Mutations in a nanobody modelled against a bacterial lipoyl-binding domain

Target, from a lipoyl-binding domain-containing protein: MSEQIELQTSGNMWKVLVKVGDTVTQGQDLFIMEVMKMEVPHQAGISGTVVEVNVKEGEEGLDAGMIAIVIE

Starting nanobody, numbered sequentially along the chain: QVQLQESGGGLVQAGGSLRLSCAASGSGSIIYIMGWYRQAPGKEREFVATINLPGDTNYADSVKGRFTISRDNAKNTVYLQMNSLKPEDTAVYYCAVVVLYNGSFSDLREYWGQGTQVTVSS

Modelled complex:
């Protein structure tokens, strides 16, 4: 089973908490965005291994719909 | 689905006050962030104020000390008290929210209102 973590909102990337190769569990924080001037974590919907990380800390102007992380 | 209904806009003289309201409706969701943006003709939409569920607030420098954001969680309503209004506050004011479905940061959605006009005459 795999999950593509799509950005659900626009915003800026404050922190990226995982790297390729990490094992994550359902509900684990993956990254923290600034959304509407507030910190908003984005969490894994499934458990698995991170196989892609397509976002970087400090990245600005990210759009909803972008695939940020892939978990397998 | 969340629907946003703004109210409280209008025409006011400089130095006056207005209170904007935005009621959010929808079932099965937690409204985590509520906030206000504004857009004057020919300008980019700009941030005004936000408040999160715990009550933390943020304000644009141009409105600090004059505007106060608050929320009523029982009514899912955000308010913007605007005091000491200036002609440069003239804009369409938009309510925006970030919603958590199933109480989860794995299912977030952003919604925007239709806007309400605020006009400040000198």
């Amino acid at each position: 089973m795999s999950e593509q973590i799509e950005l659900q909102t626009s915003g800026n990337m404050w922190k990226v908490l995982v790297k390729v190769g990490d094992t994550v569990t359902q509900g684990q924080d993956l990254f923290i965005m600034e959304v509407m001037k507030m910190e908003v974590p984005h969490q894994a919907g499934i458990s698995g291994t991170v196989v892609e990380v397509n976002v970087k800390e400090g990245e600005e102007g990210l759009d909803a719909g972008m695939i940020a992380i892939v978990i397998e | 689905q969340v629907q946003l209904q703004e109210s409280g806009g209008g025409l006011v003289q400089a130095g006056g006050s207005l209170r904007l309201s935005c009621a959010a409706s929808g079932s099965g969701s937690i409204i985590y962030i509520m906030g206000w943006y504004r857009q004057a003709p020919g300008k980019e939409r700009e941030f005004v104020a936000t408040i999160n569920l715990p009550g933390d607030t943020n304000y644009a420098d141009s409105v600090k000390g004059r505007f106060t954001i608050s929320r009523d969680n029982a009514k899912n309503t955000v308010y913007l008290q605007m005091n000491s209004l200036k002609p440069e506050d003239t804009a369409v004011y938009y309510c925006a929210v970030v919603v958590l479905y199933n109480g989860s940061f794995s299912d977030l959605r952003e919604y925007w209102g239709q806007g309400t006009q605020v006009t400040v005459s000198s």

The site comprised target residues Val35 to Gly45, a run of strands and loops, together with the Gln8–Ser10 loop. Initially, the nanobody's CDR1, CDR2, framework and CDR3 gathered around target Met36, Lys37 and Met38, while CDR3 also covered target Gln8 and Val40 to Gln43. All structures and outcomes were computed rather than measured, each mutation's effect being inferred from how a structure prediction model rated the interface. Every variant was compared with the parent sequence, the best design at that point. Mutations always refer to the nanobody.

Phe105→His/Leu108→His, both in CDR3, was predicted to bind far worse. Phe105 had rested on target Val40, Pro41 and Gln43, and Leu108 on target Gln8, Val40 and His42. The variant could not be placed reliably. Polar imidazoles probably suited this partly hydrophobic surface poorly, although neither mutation was isolated.

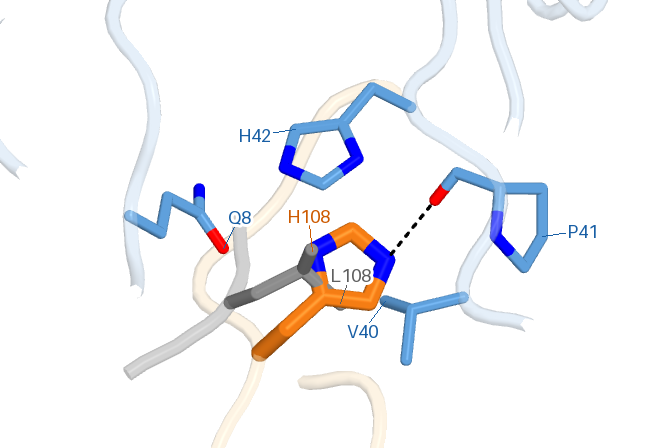
Leu108→His beside target Gln8, Val40, Pro41 and His42, with the old side chain gray, the new one orange and target residues blue. Here and below, any dashes link polar atoms that lie close in one sampled model; a bond that most other predictions lack is treated as absent in the text.

Thr50→Phe/Ser106→Asp, in CDR2 and CDR3, was expected to hurt greatly. Thr50 had lain against target Met36 and hydrogen-bonded to its backbone, whereas Ser106 only grazed target Gln43 and Gly45. No dependable complex emerged. Phenylalanine adds bulk and lacks the bonding hydroxyl, a plausible cause, but the new charge at 106 may also have mattered.

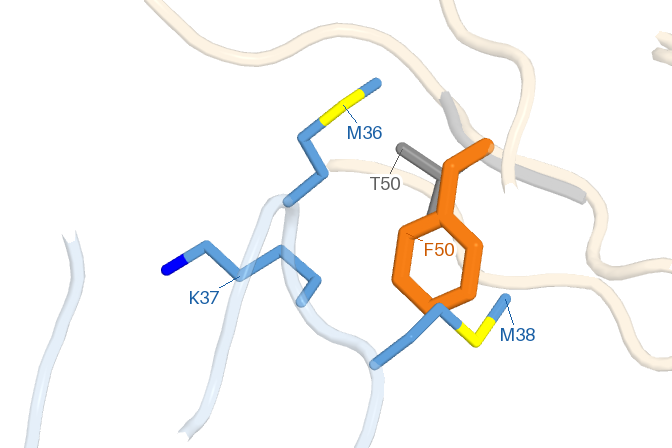
Thr50→Phe, overlaid on the parent pose, near target Met36, Lys37 and Met38.

With Phe105→Gln/Leu108→Glu, predicted binding was sharply reduced. Both side chains that had covered target Val40 became polar, one of them charged, and the binding mode was left uncertain. Burying such groups against valine and proline would presumably cost hydration with little in return.

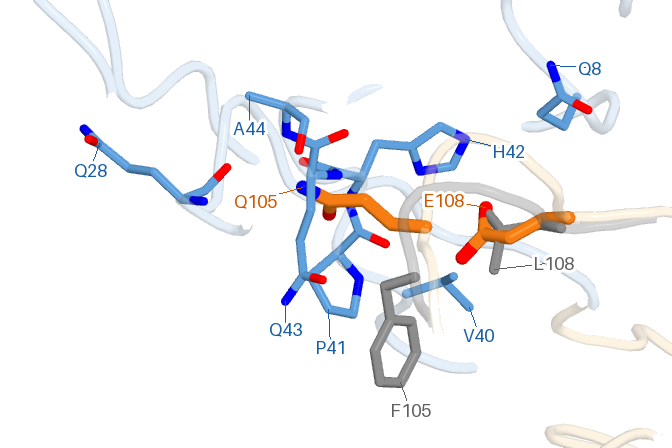
Phe105→Gln/Leu108→Glu, overlaid on the parent pose, near target Gln8 and Val40 to Ala44.

Asp107→Asn in CDR3 left predicted binding essentially unchanged. Either residue merely brushed target Gln8, suggesting that the charge here mattered little. Nanobody Ser106 gained a hydrogen bond to the target Gln43 backbone without evident benefit, and the starting sequence remained the parent.

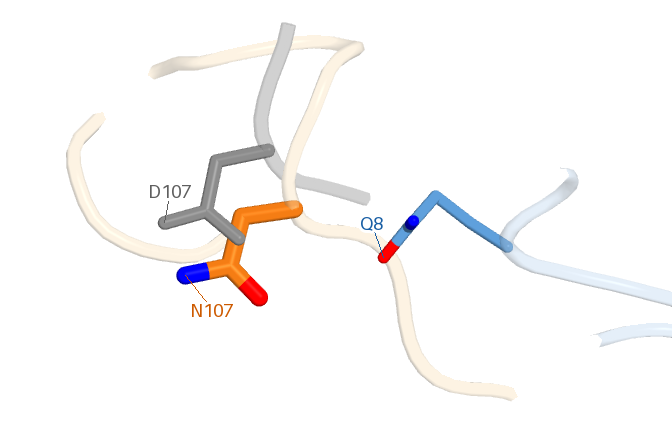
Asp107→Asn beside target Gln8.

Glu110→Gln, also in CDR3, was predicted to bind better. The glutamate had scarcely reached target Thr9 and Ser10, whereas glutamine settled against target Thr9 and Met36, although nanobody Leu108 lost its contact with target Gln8. A neutral amide is easier to bury than a carboxylate, which may explain the closer approach. This variant became the parent sequence.

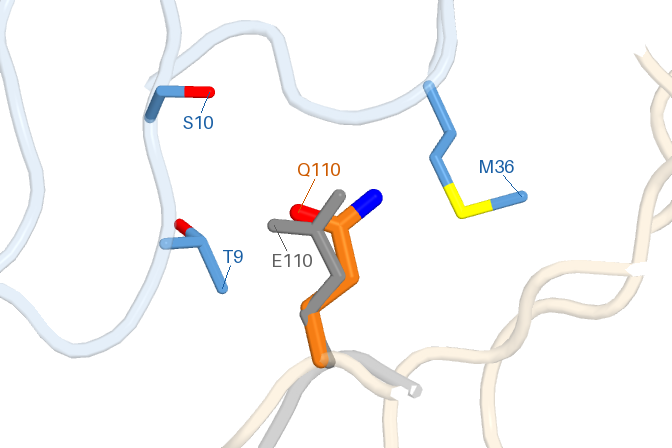
Glu110→Gln with target Thr9, Ser10 and Met36.

Predicted binding was improved by Asn58→Asp/Leu108→Val, in CDR2 and CDR3. Asp58 gave up the asparagine's packing and hydrogen bond to the target Lys37 backbone, though its charge might complement that lysine at a distance. Val108 contacted target Val40 and His42, where leucine in the parent had engaged only His42. Nanobody Val98 gained target Val35, and Gln110 traded its contact with target Met36 for hydrogen bonds to the backbone of target Gln8 and Ser10. The shorter valine may have let CDR3 sit closer, but the two contributions were not separated. Both mutations were carried forward.

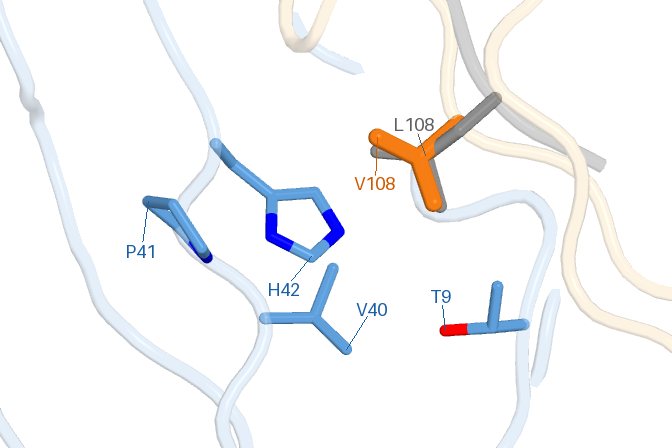
Leu108→Val with target Thr9, Val40, Pro41 and His42.

Asp56→Asn in CDR2 made no appreciable difference to predicted binding and was not kept. Both side chains lay at the fringe of target Met38, apparently too peripheral for their charge to count.

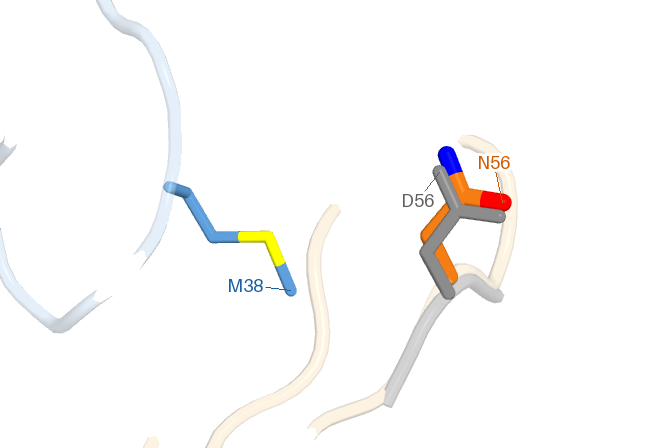
Asp56→Asn beside target Met38.

The CDR3 pair Val98→Glu/Arg109→Thr was predicted to bind much worse. Val98 had nestled against target Val35 and Met36, and Arg109 had lain along target Gln8. The model found no convincing arrangement for the variant. A carboxylate between hydrophobic residues was a likely liability, although shortening residue 109 could have contributed.

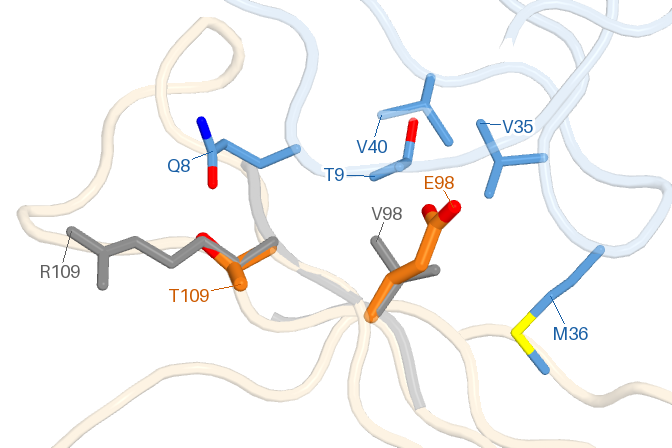
Val98→Glu/Arg109→Thr, overlaid on the parent pose, near target Gln8, Thr9, Val35, Met36 and Val40.

Phe105→Met alone was expected to hurt. Methionine preserved the contacts with target Pro41 and Gln43 and the main-chain hydrogen bond to Gln43, but no longer reached target Val40. Hydrophobicity by itself therefore seemed insufficient, with the broad, flat ring covering the strand better than a flexible chain.

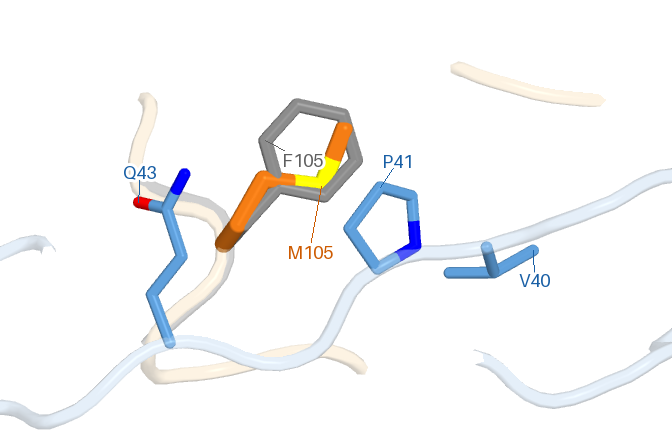
Phe105→Met with target Val40, Pro41 and Gln43.

Val98→Phe caused a large reduction in predicted binding. The ring kept target Val35 and reached target Thr9 and Val40, but lost target Met36. Nanobody Val108 and Gln110 picked up target Gln8 and Met36, respectively, yet framework Tyr37 parted from target Met36, and Phe105 lost both its packing and its backbone hydrogen bond with target Gln43. An oversized residue at this central position appeared to displace contacts on either side.

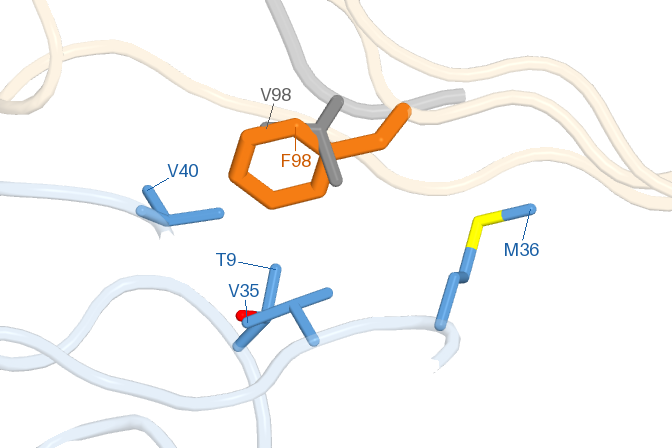
Val98→Phe among target Thr9, Val35, Met36 and Val40.

Ser106→Phe was predicted to bind worse. Serine had only skimmed target Gln43, Ala44 and Gly45, whereas phenylalanine lay against all of them and target Gly27. The added contacts did not explain the result, though this edge, rich in exposed backbone, may offer little to a large nonpolar ring.

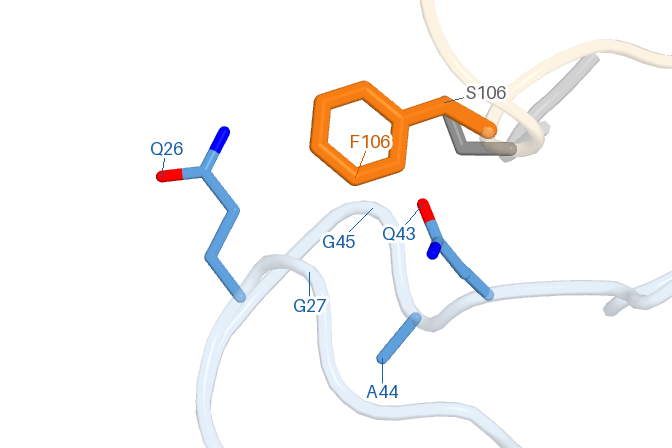
Ser106→Phe with target Gln26, Gly27, Gln43, Ala44 and Gly45.

Ser106→Thr/Arg109→Trp was expected to help. Threonine turned the serine's glancing approach into packing on target Gln43 and Gly45, adding a methyl group while keeping the hydroxyl. Tryptophan contacted target Gln8 as arginine had, perhaps giving it a broader, more rigid face to lie on. Either or both could have been responsible, and the pair entered the parent sequence.

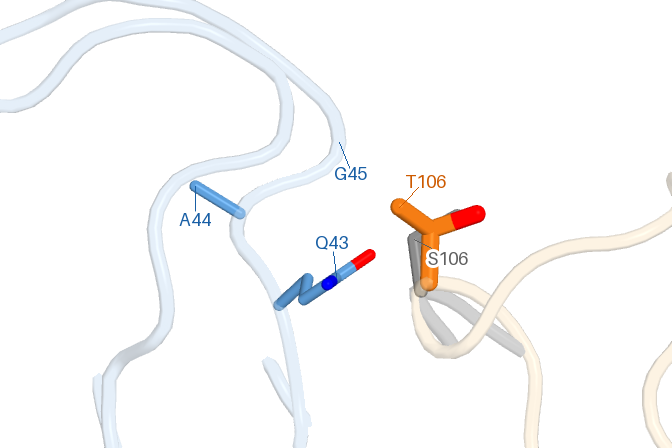
Ser106→Thr with target Gln43, Ala44 and Gly45.

For Thr106→Phe/Val108→Gln, predicted binding fell steeply, and no trustworthy pose was obtained. The mutations replaced the threonine on target Gln43 and Gly45 and the valine on target His42. Phenylalanine at 106 had already been unfavorable alone, and a polar residue at 108 may have compounded the loss.

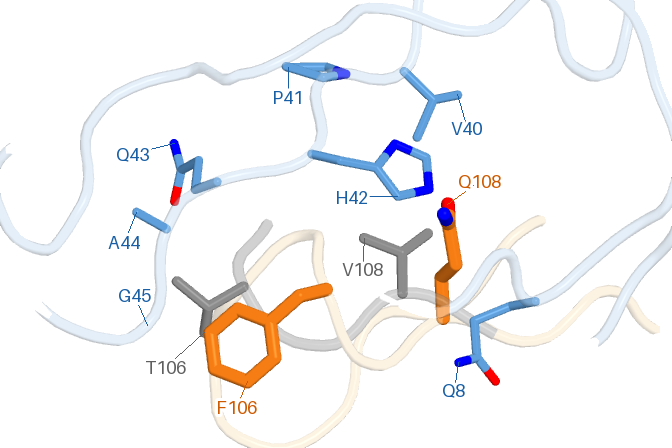
Thr106→Phe/Val108→Gln near target Gln8 and Val40 to Gly45.

Ile51→Pro/Phe105→Met was predicted to bind far worse, with the nanobody's placement unresolved. Ile51, in CDR2, had hardly contacted target Met38, but proline removes a backbone hydrogen-bond donor and could have distorted the segment carrying nanobody Thr50 and Asn52. That would have added to the cost already seen for methionine at 105.

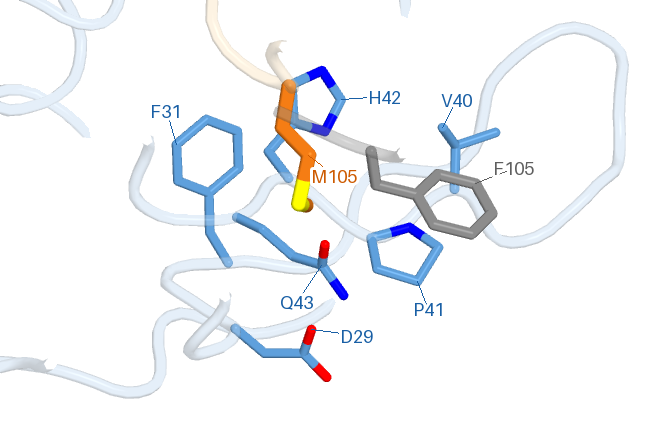
Phe105→Met, overlaid on the parent pose, near target Phe31 and Val40 to Gln43.

Ser104→Thr/Val108→Ile, both in CDR3, had no clear effect on predicted binding. Residue 104 stayed at the margin of target Gln43. Isoleucine touched target Val40 as well as His42, the only residue that valine engaged in this parent. Position 108 thus seemed to tolerate another branched aliphatic residue, but the parent sequence was retained.

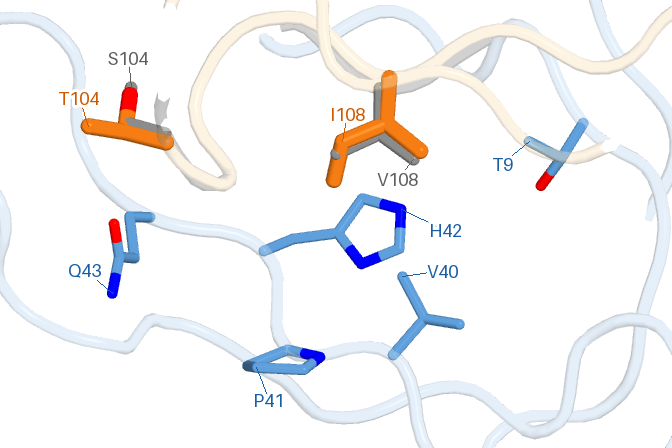
Ser104→Thr/Val108→Ile with target Thr9 and Val40 to Gln43.

With Asp56→Tyr/Phe105→Tyr, predicted binding was reduced. Tyr56 gained packing on target Met38, and Tyr105 kept all the phenylalanine's contacts, including the backbone hydrogen bond to target Gln43. The contacts therefore gave no explanation. Burial of the extra hydroxyl at 105 was one possibility, but the ring at 56 could equally have been the cause.

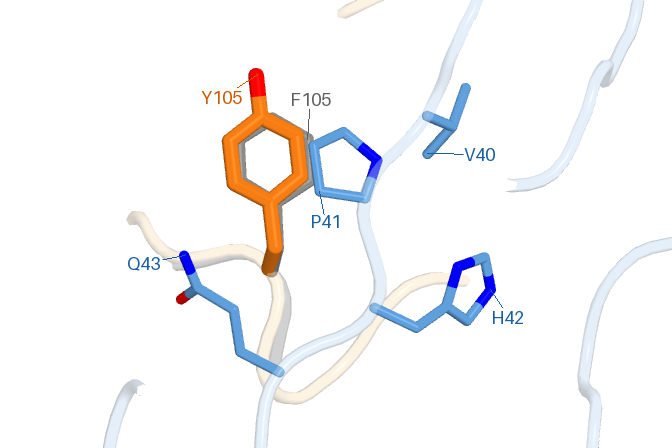
Phe105→Tyr with target Val40, Pro41, His42 and Gln43.

Thr57→Asp/Phe105→Pro was expected to hurt severely. Residue 57, in CDR2, remained barely in reach of target Met38. Proline contacted target Gln43 and Ala44 but left Val40 and Pro41, and the main-chain hydrogen bond to Gln43 disappeared. Nanobody Thr106 lost its packing, and Gln110 lost its backbone bond to target Gln8 while regaining target Met36. Proline, with neither an aromatic ring nor a backbone NH, probably unseated CDR3, although it was not tested alone.

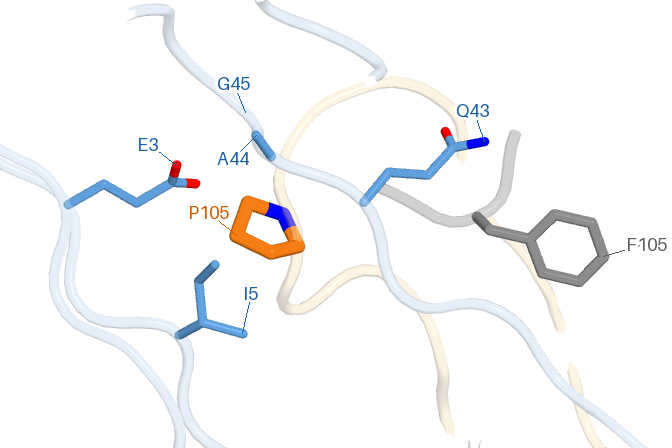
Phe105→Pro, with the parent overlaid on the new pose, near target Ile5, Gln43, Ala44 and Gly45.

The best design overall carried Asn58→Asp/Ser106→Thr/Leu108→Val/Arg109→Trp/Glu110→Gln. It was predicted to bind far better than the starting nanobody, with a confidently modelled interface.

Final sequence: QVQLQESGGGLVQAGGSLRLSCAASGSGSIIYIMGWYRQAPGKEREFVATINLPGDTDYADSVKGRFTISRDNAKNTVYLQMNSLKPEDTAVYYCAVVVLYNGSFTDVWQYWGQGTQVTVSS

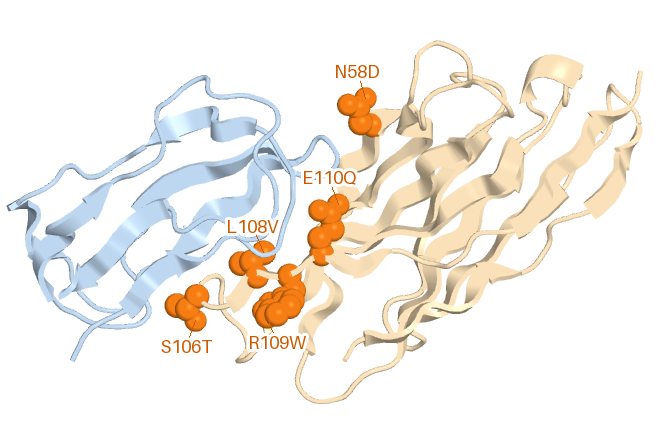
The final complex, with the target pale blue, the nanobody pale orange and side chains that differ from the start as orange spheres.

Taken together, the predictions favored a close, largely nonpolar fit around target Val35 to Met38. Nanobody Ile33, Tyr37, Ala96 and Val98 surrounded target Met36, whose backbone was hydrogen-bonded by Thr50. Nanobody Phe47 met target Lys37, and Ile33, Thr50 and Asn52 met target Met38. Of these nanobody positions only 50 and 98 were varied, and the small original residues were preferred at both.

Along target Val40 to Gly45, the predictions favored phenylalanine at nanobody position 105, with its backbone bonded to target Gln43, a compact residue such as threonine at 106, and valine or isoleucine at 108. The target Gln8–Ser10 loop was best served by neutral glutamine at 110, with tryptophan at 109 and aspartate at 58 each supported only as part of a pair. Conservative changes at 56, 104 and 107 appeared immaterial. The changes to avoid were bulky rings at 50, 98 or 106, polar or charged residues at 98, 105 or 108, methionine at 105, and proline at 51 or 105, although only Val98→Phe, Phe105→Met and Ser106→Phe were examined singly.